A binder at this site had to cover exposed hydrophobic side chains on strands and loops while accommodating the acidic groups scattered among them. The target was a DUF2283 domain-containing protein from Microbacterium, and the binder was a nanobody. All structures and binding outcomes described here were computed, not measured.

Target sequence: MRLTYDPEVDAAYMMLVDAIAPGQARHQVEVPHNDGIAGQFILDFTEEGKLLGLEILFASDTLPASVLAAAEPLQ

Starting nanobody: EVQLVESGGGLVQPGGSLTLSCAASGFTFSRNIIAWYRQAPGKKRELVAYITPRGNAFYMKSVKGRFTISRDNAKNSVYLQMNSLRAEDTAVYYCAAFNLLLRKNYWGQGTLVTVSS

A model of the two together, with the target as the first chain:
């Protein structure tokens, strides 16, 4: 499992696997957003419906500071 | 080659409206998150709004209810409708497209919005 953070766009990626190959993510599910939560979450799945990872938007407003500080830089 | 081109900036009076456009070439918006950022002189760049591939839109608190982001897949374009403009909305506005799986971020060169009486 790997968490990466891109401060340029303020988005994080929680990867459940070590790498995601091009085309491996075939389906996306956007989690419904409600008032009171700053972030948006997008789940990436294989064609077979297995979860690969999670995209986290507004990451600095969504993740605890300690979690964000421990994230790998995207570069 | 991938390009993002912003347009629609200009001078407007407080309470006025502007529509910013962001047109893409070299790739298709349909799988990207598209966001508008702004940077006022002497200030940090801030996220204004984004729109997901499925069309769900999200806004920073200070612009919610005044700004609307939308997308037009047929024109490969994203728009920011800005209403009830205030002096504090004065900034260079940037369009960005990103996909964290591909680790690619694309930025436009910016369009200036000035709100002044």
């Amino acid at each position: 499992m790997r968490l990466t953070y891109d401060p340029e766009v303020d988005a994080a990626y929680m990867m459940l696997v070590d790498a995601i190959a091009p085309g491996q993510a075939r389906h996306q599910v956007e989690v419904p957003h409600n008032d009171g939560i700053a972030g948006q979450f997008i789940l990436d799945f294989t064609e077979e419906g297995k979860l690969l990872g999670l995209e986290i938007l507004f990451a600095s407003d969504t993740l605890p500071a300690s979690v964000l500080a421990a994230a790998e830089p995207l570069q | 080659e991938v390009q993002l081109v912003e347009s629609g900036g200009g001078l407007v009076q407080p309470g006025g409206s502007l529509t910013l456009s962001c047109a893409a070439s070299g790739f298709t918006f349909s799988r990207n998150i598209i966001a508008w950022y702004r940077q006022a002189p002497g200030k940090k760049r801030e996220l204004v709004a984004y729109i997901t591939p499925r069309g769900n839109a999200f806004y920073m608190k200070s612009v919610k209810g005044r700004f609307t982001i939308s997308r037009d897949n047929a024109k490969n374009s994203v728009y920011l409708q800005m209403n009830s403009l205030r002096a504090e909305d004065t900034a260079v506005y940037y369009c960005a497209a990103f996909n964290l799986l591909l680790r690619k971020n694309y930025w436009g060169q910016g369009t200036l919005v000035t709100v002044s009486s």

Numbering is sequential along each chain and follows no antibody scheme. Residues belong to the nanobody unless identified as the target's.

What R54K with L101R did to predicted binding, relative to the start, was essentially nothing. In CDR3, Arg101 kept the leucine's contact with target Tyr13, left target Ile20 and formed salt bridges with target Asp44 and Glu55. In CDR2, Lys54 lost a hydrogen bond to the backbone of target Gln28, and two bonds to target Glu8 disappeared elsewhere. Gains and losses may have cancelled, and the start remained the working design.

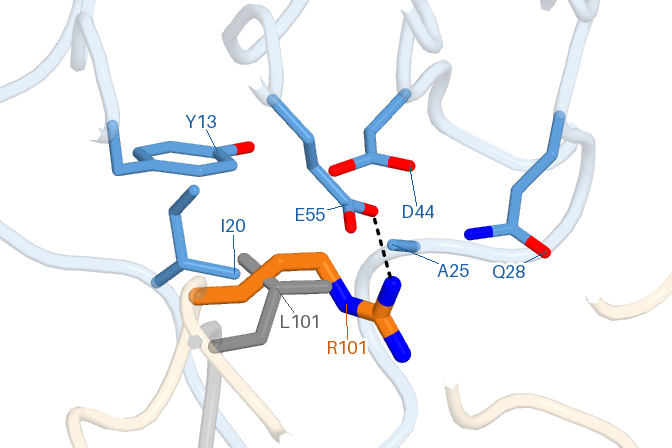
L101R near target Tyr13, Ile20, Asp44 and Glu55, with the old side chain gray, the new one orange and target residues blue. Throughout, dashed lines are the polar contacts of just the one model drawn; the text goes by what most predictions agree on, which may be fewer bonds.

With F98L in CDR3, predicted binding held. Phe98 had spanned target Val9 and Leu57, whereas the smaller leucine reached only Val9. The loss was tolerated here, but the substitution was not kept.

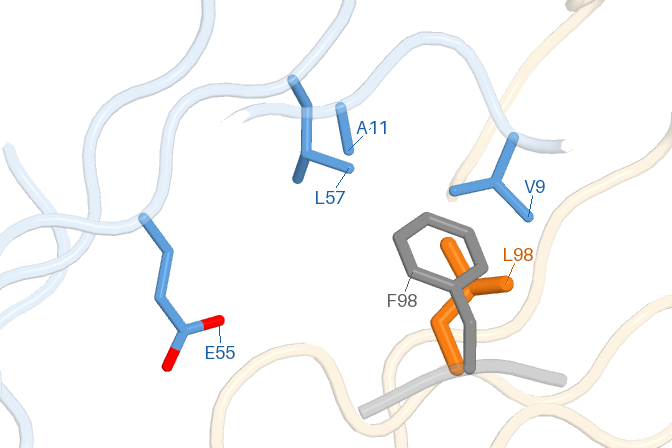
F98L near target Val9, Ala11 and Leu57.

R31S in CDR1 gave the target an essentially unchanged partner in the prediction. Neither side chain made a lasting contact, which probably explained the indifference. Arg31 stayed.

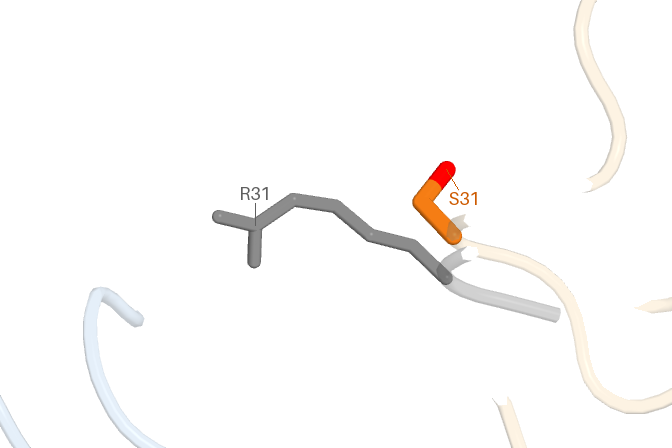
R31S, with no target residue close enough to draw.

The R54N variant did little to modelled binding. Arg54 had hydrogen-bonded to target Gln28 and Glu30 and lain against the latter, while asparagine only grazed Gln28. Those contacts seemed dispensable, perhaps because Asn56 now rested against target Glu30. The working design stood.

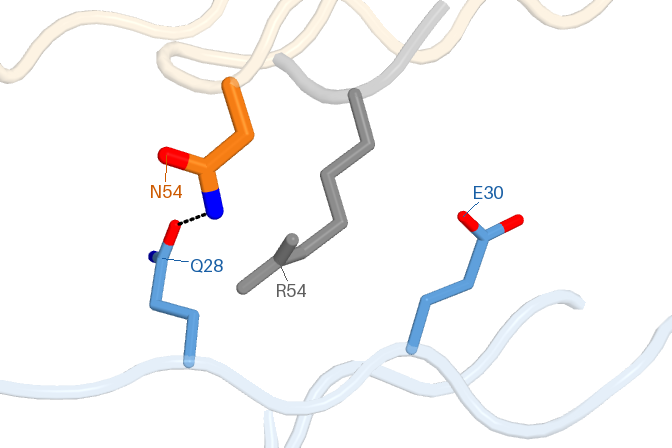
R54N beside target Gln28 and Glu30.

With N56D in CDR2 and L100F in CDR3, predicted binding worsened. Asn56 had hydrogen-bonded to target Glu30, and Leu100 had fitted against target Ala11, Tyr13 and Glu55. The variant could not be placed reliably, so charge repulsion and crowding remained guesses. Both substitutions were dropped.

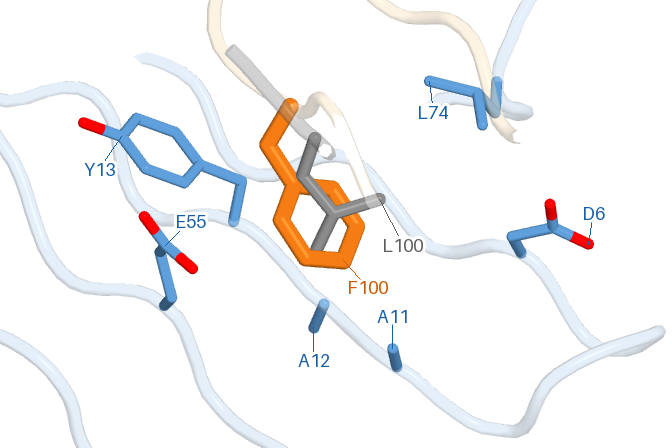
L100F near target Ala11, Tyr13 and Glu55.

Introducing L101R, R103A and N105V into CDR3 made the nanobody a far tighter predicted partner. Arg101 again paired with target Asp44 and Glu55. Ala103 removed a positive charge near target Arg2, and Val105 exchanged hydrogen bonds to target Asp6 and Glu8 for hydrophobic contact with target Val9. Because the same salt bridges had earlier accompanied no gain, the other two substitutions plausibly contributed, though none was isolated. All three entered the working design.

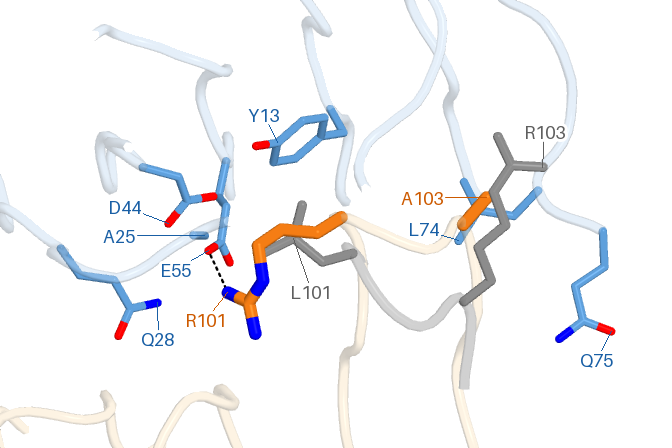
L101R and R103A near target Tyr13, Asp44, Glu55 and Leu74.

The effect of F58N in CDR2 was to reduce predicted binding. The ring had rested on target Gln40, and asparagine found no consistent partner. Lost surface coverage was the likely cost, so the nanobody kept Phe58.

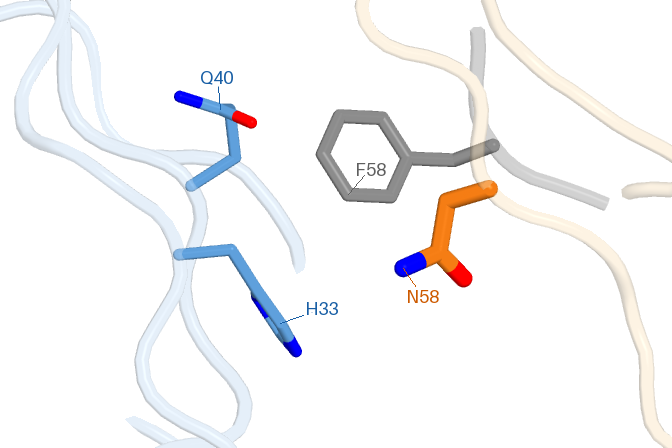
F58N beside target His33 and Gln40.

With R101L, L102P and A103R, computed binding worsened. Leu101 gave up both salt bridges, and Pro102 lost the leucine's contact with target Pro22. Arg103 formed new salt bridges with target Asp6 and Glu8, but these apparently could not compensate. The variant was set aside.

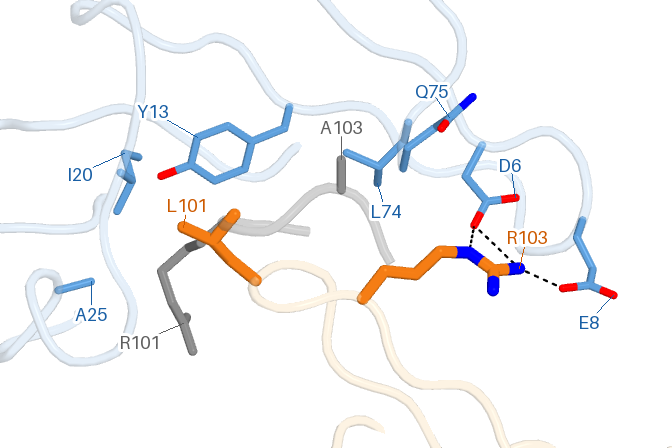
R101L and A103R near target Asp6, Glu8, Tyr13 and Ile20.

Combining I33V in CDR1 with R54K gave the target a tighter predicted partner. Valine kept the isoleucine's contact with target Leu57 but no longer reached target Ile42, while Lys54 met target Glu30 as arginine had. The contacts did not explain the gain. Both substitutions were carried forward.

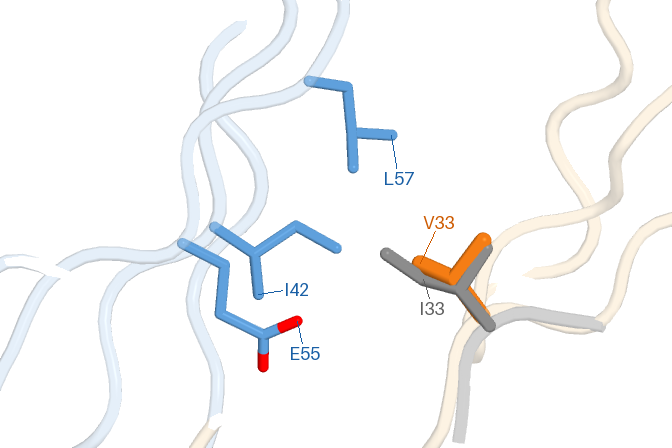
I33V near target Ile42, Glu55 and Leu57.

What V33I, F98L and K104I did to modelled binding was reduce it sharply. Ile33 regained target Ile42, Leu98 lost target Ala11 and Leu57, and Ile104 in CDR3 lost the lysine's glancing contact with target Leu74. Thinner hydrophobic packing may have mattered, but F98L alone had been neutral earlier, so the blame could not be assigned. None was kept.

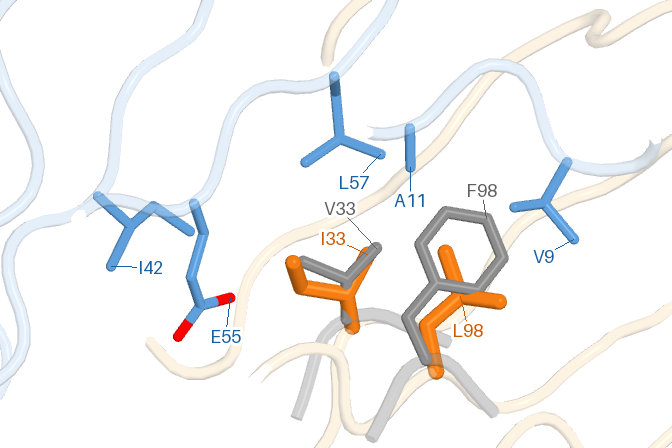
V33I and F98L near target Val9, Ala11, Ile42 and Leu57.

With K54E, F98L and K104I, predicted binding fell far below that of the working design. Leu98 and Ile104 shed the same contacts as before, and Glu54 lost the lysine's hold on target Glu30, possibly through repulsion between carboxylates. The shared F98L and K104I pair could equally have caused both declines. This variant was also discarded.

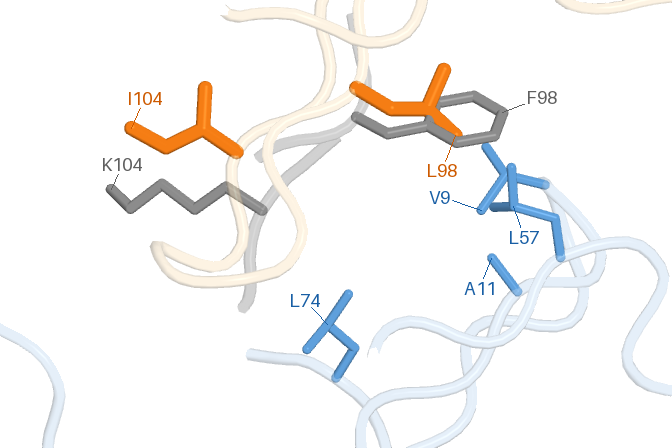
F98L and K104I near target Val9, Ala11, Leu57 and Leu74.

Introducing V33L, R101L and A103S produced a much looser predicted partner. Leu33 still touched target Leu57, and Ser103 settled against target Leu74. Leu101 preserved the arginine's packing but not its salt bridges to target Asp44 and Glu55. That suggested the charge mattered, although extra bulk at position 33 might also have hurt. The working design was retained.

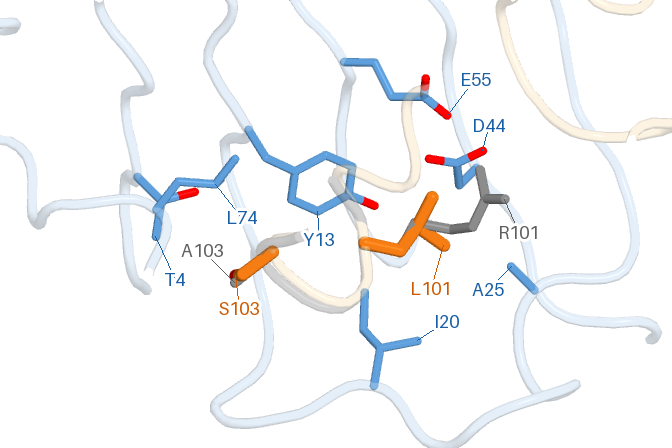
R101L and A103S near target Tyr13, Asp44, Glu55 and Leu74.

The effect of P53T in CDR2 was a large drop in computed binding. Proline had lain against target Gln28, which threonine only brushed, and backbone hydrogen bonds from Arg31 to target Gln28 and from Lys54 to target Glu30 vanished. The rigid ring probably both supplied packing and positioned the neighboring backbone. Pro53 stayed.

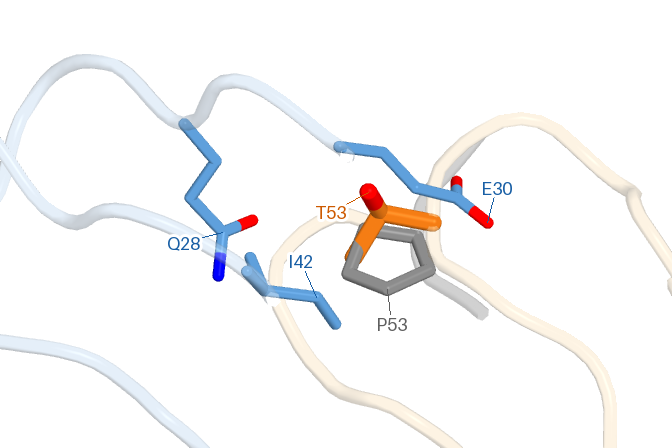
P53T near target Gln28, Glu30 and Ile42.

With N56Y, predicted binding improved. Tyrosine replaced the hydrogen bond to target Glu30 with one to target His33, and lay against target His33 and Gln40. A larger ring with a polar tip appeared to suit this patch, even though Arg101 lost its salt bridge to target Glu55. Tyr56 joined the working design.

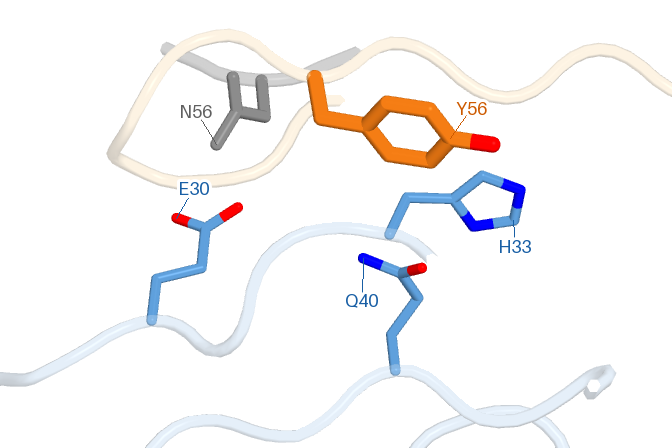
N56Y near target Glu30, His33 and Gln40.

Combining T52Y in CDR2 with F98L left the target a far looser predicted partner. Thr52 had hydrogen-bonded to target Glu30, but in a shifted pose Tyr52 bonded to the backbone of target Val9, Asp10 and Phe58. Both Leu98 and Val33 lost target Leu57. The tyrosine was plausibly too large for the original arrangement, though it was not tested alone. Neither substitution was kept.

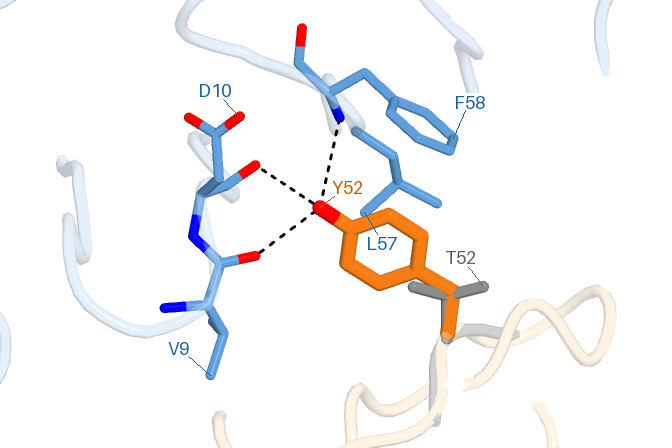
T52Y near target Val9, Asp10, Leu57 and Phe58, with the old binder laid onto the new pose.

What L100R did to predicted binding was reduce it greatly. Arginine kept most of the leucine's neighbors and gained a salt bridge with target Asp6, but it lost target Leu74, and Phe98 lost target Ala11. Placing a long, charged side chain in this partly hydrophobic spot probably cost more than the pairing returned. Leu100 stayed.

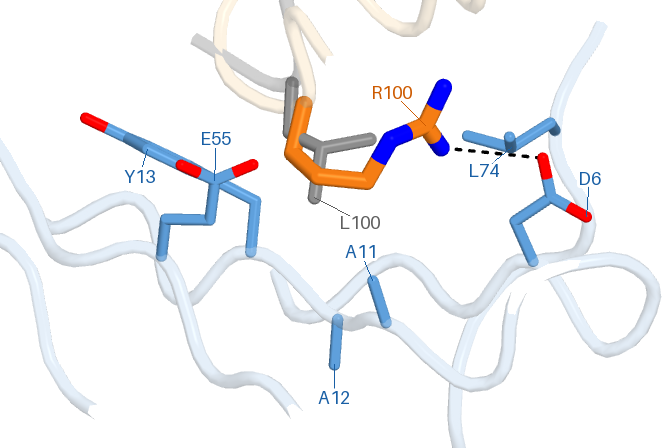
L100R near target Asp6, Ala11, Tyr13, Glu55 and Leu74.

With Y56A, modelled binding worsened. Alanine lost the contacts with target His33 and Gln40 and only skimmed target Glu30. This suggested that the earlier gain had come from the tyrosine itself, beyond merely removing asparagine, and Tyr56 was retained.

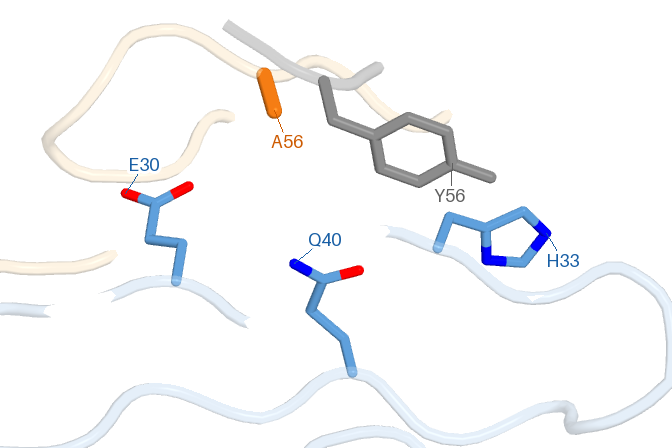
Y56A near target Glu30, His33 and Gln40.

The best design overall carried I33V, R54K, N56Y, L101R, R103A and N105V. It was predicted to bind far better than the start, with a confidently modelled interface.

Final nanobody: EVQLVESGGGLVQPGGSLTLSCAASGFTFSRNVIAWYRQAPGKKRELVAYITPKGYAFYMKSVKGRFTISRDNAKNSVYLQMNSLRAEDTAVYYCAAFNLRLAKVYWGQGTLVTVSS

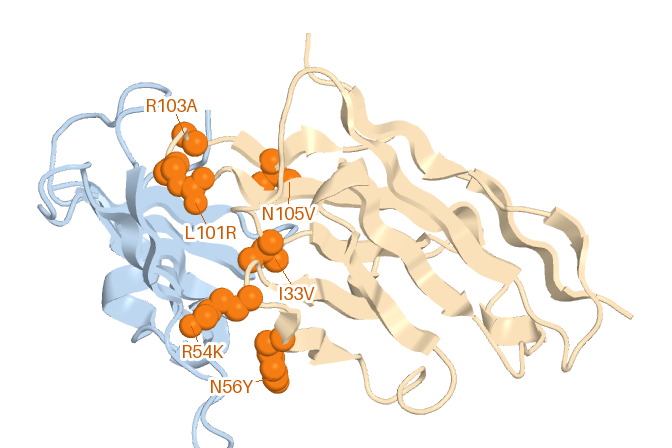
The final complex, with the target pale blue, the binder pale orange and side chains that differ from the start as orange spheres.

The predictions favored hydrophobic coverage with a selectively placed positive charge. In CDR3, that meant Phe98, Leu100 and Val105 over the surface formed by target Val9, Ala11, Tyr13 and Leu57, with Arg101 reaching target Asp44. Small side chains at positions 33 and 103 belonged to improved designs, although they, like Arg101 and Val105, were tested only in combination. In CDR2, the preferred arrangement placed a small hydrogen-bonding Thr52 at target Glu30, a rigid Pro53 at target Gln28, Tyr56 against target His33 and Gln40, and an aromatic ring at position 58. Positions 31 and 54 tolerated serine and asparagine, respectively, in the starting design.

The predictions disfavored removing the rings at positions 53, 56 and 58 or putting arginine at position 100. Less directly, they argued against bulk at position 52, a return to leucine at position 101, and F98L paired with K104I. On this acidic surface, an added salt bridge was not enough to ensure better predicted binding.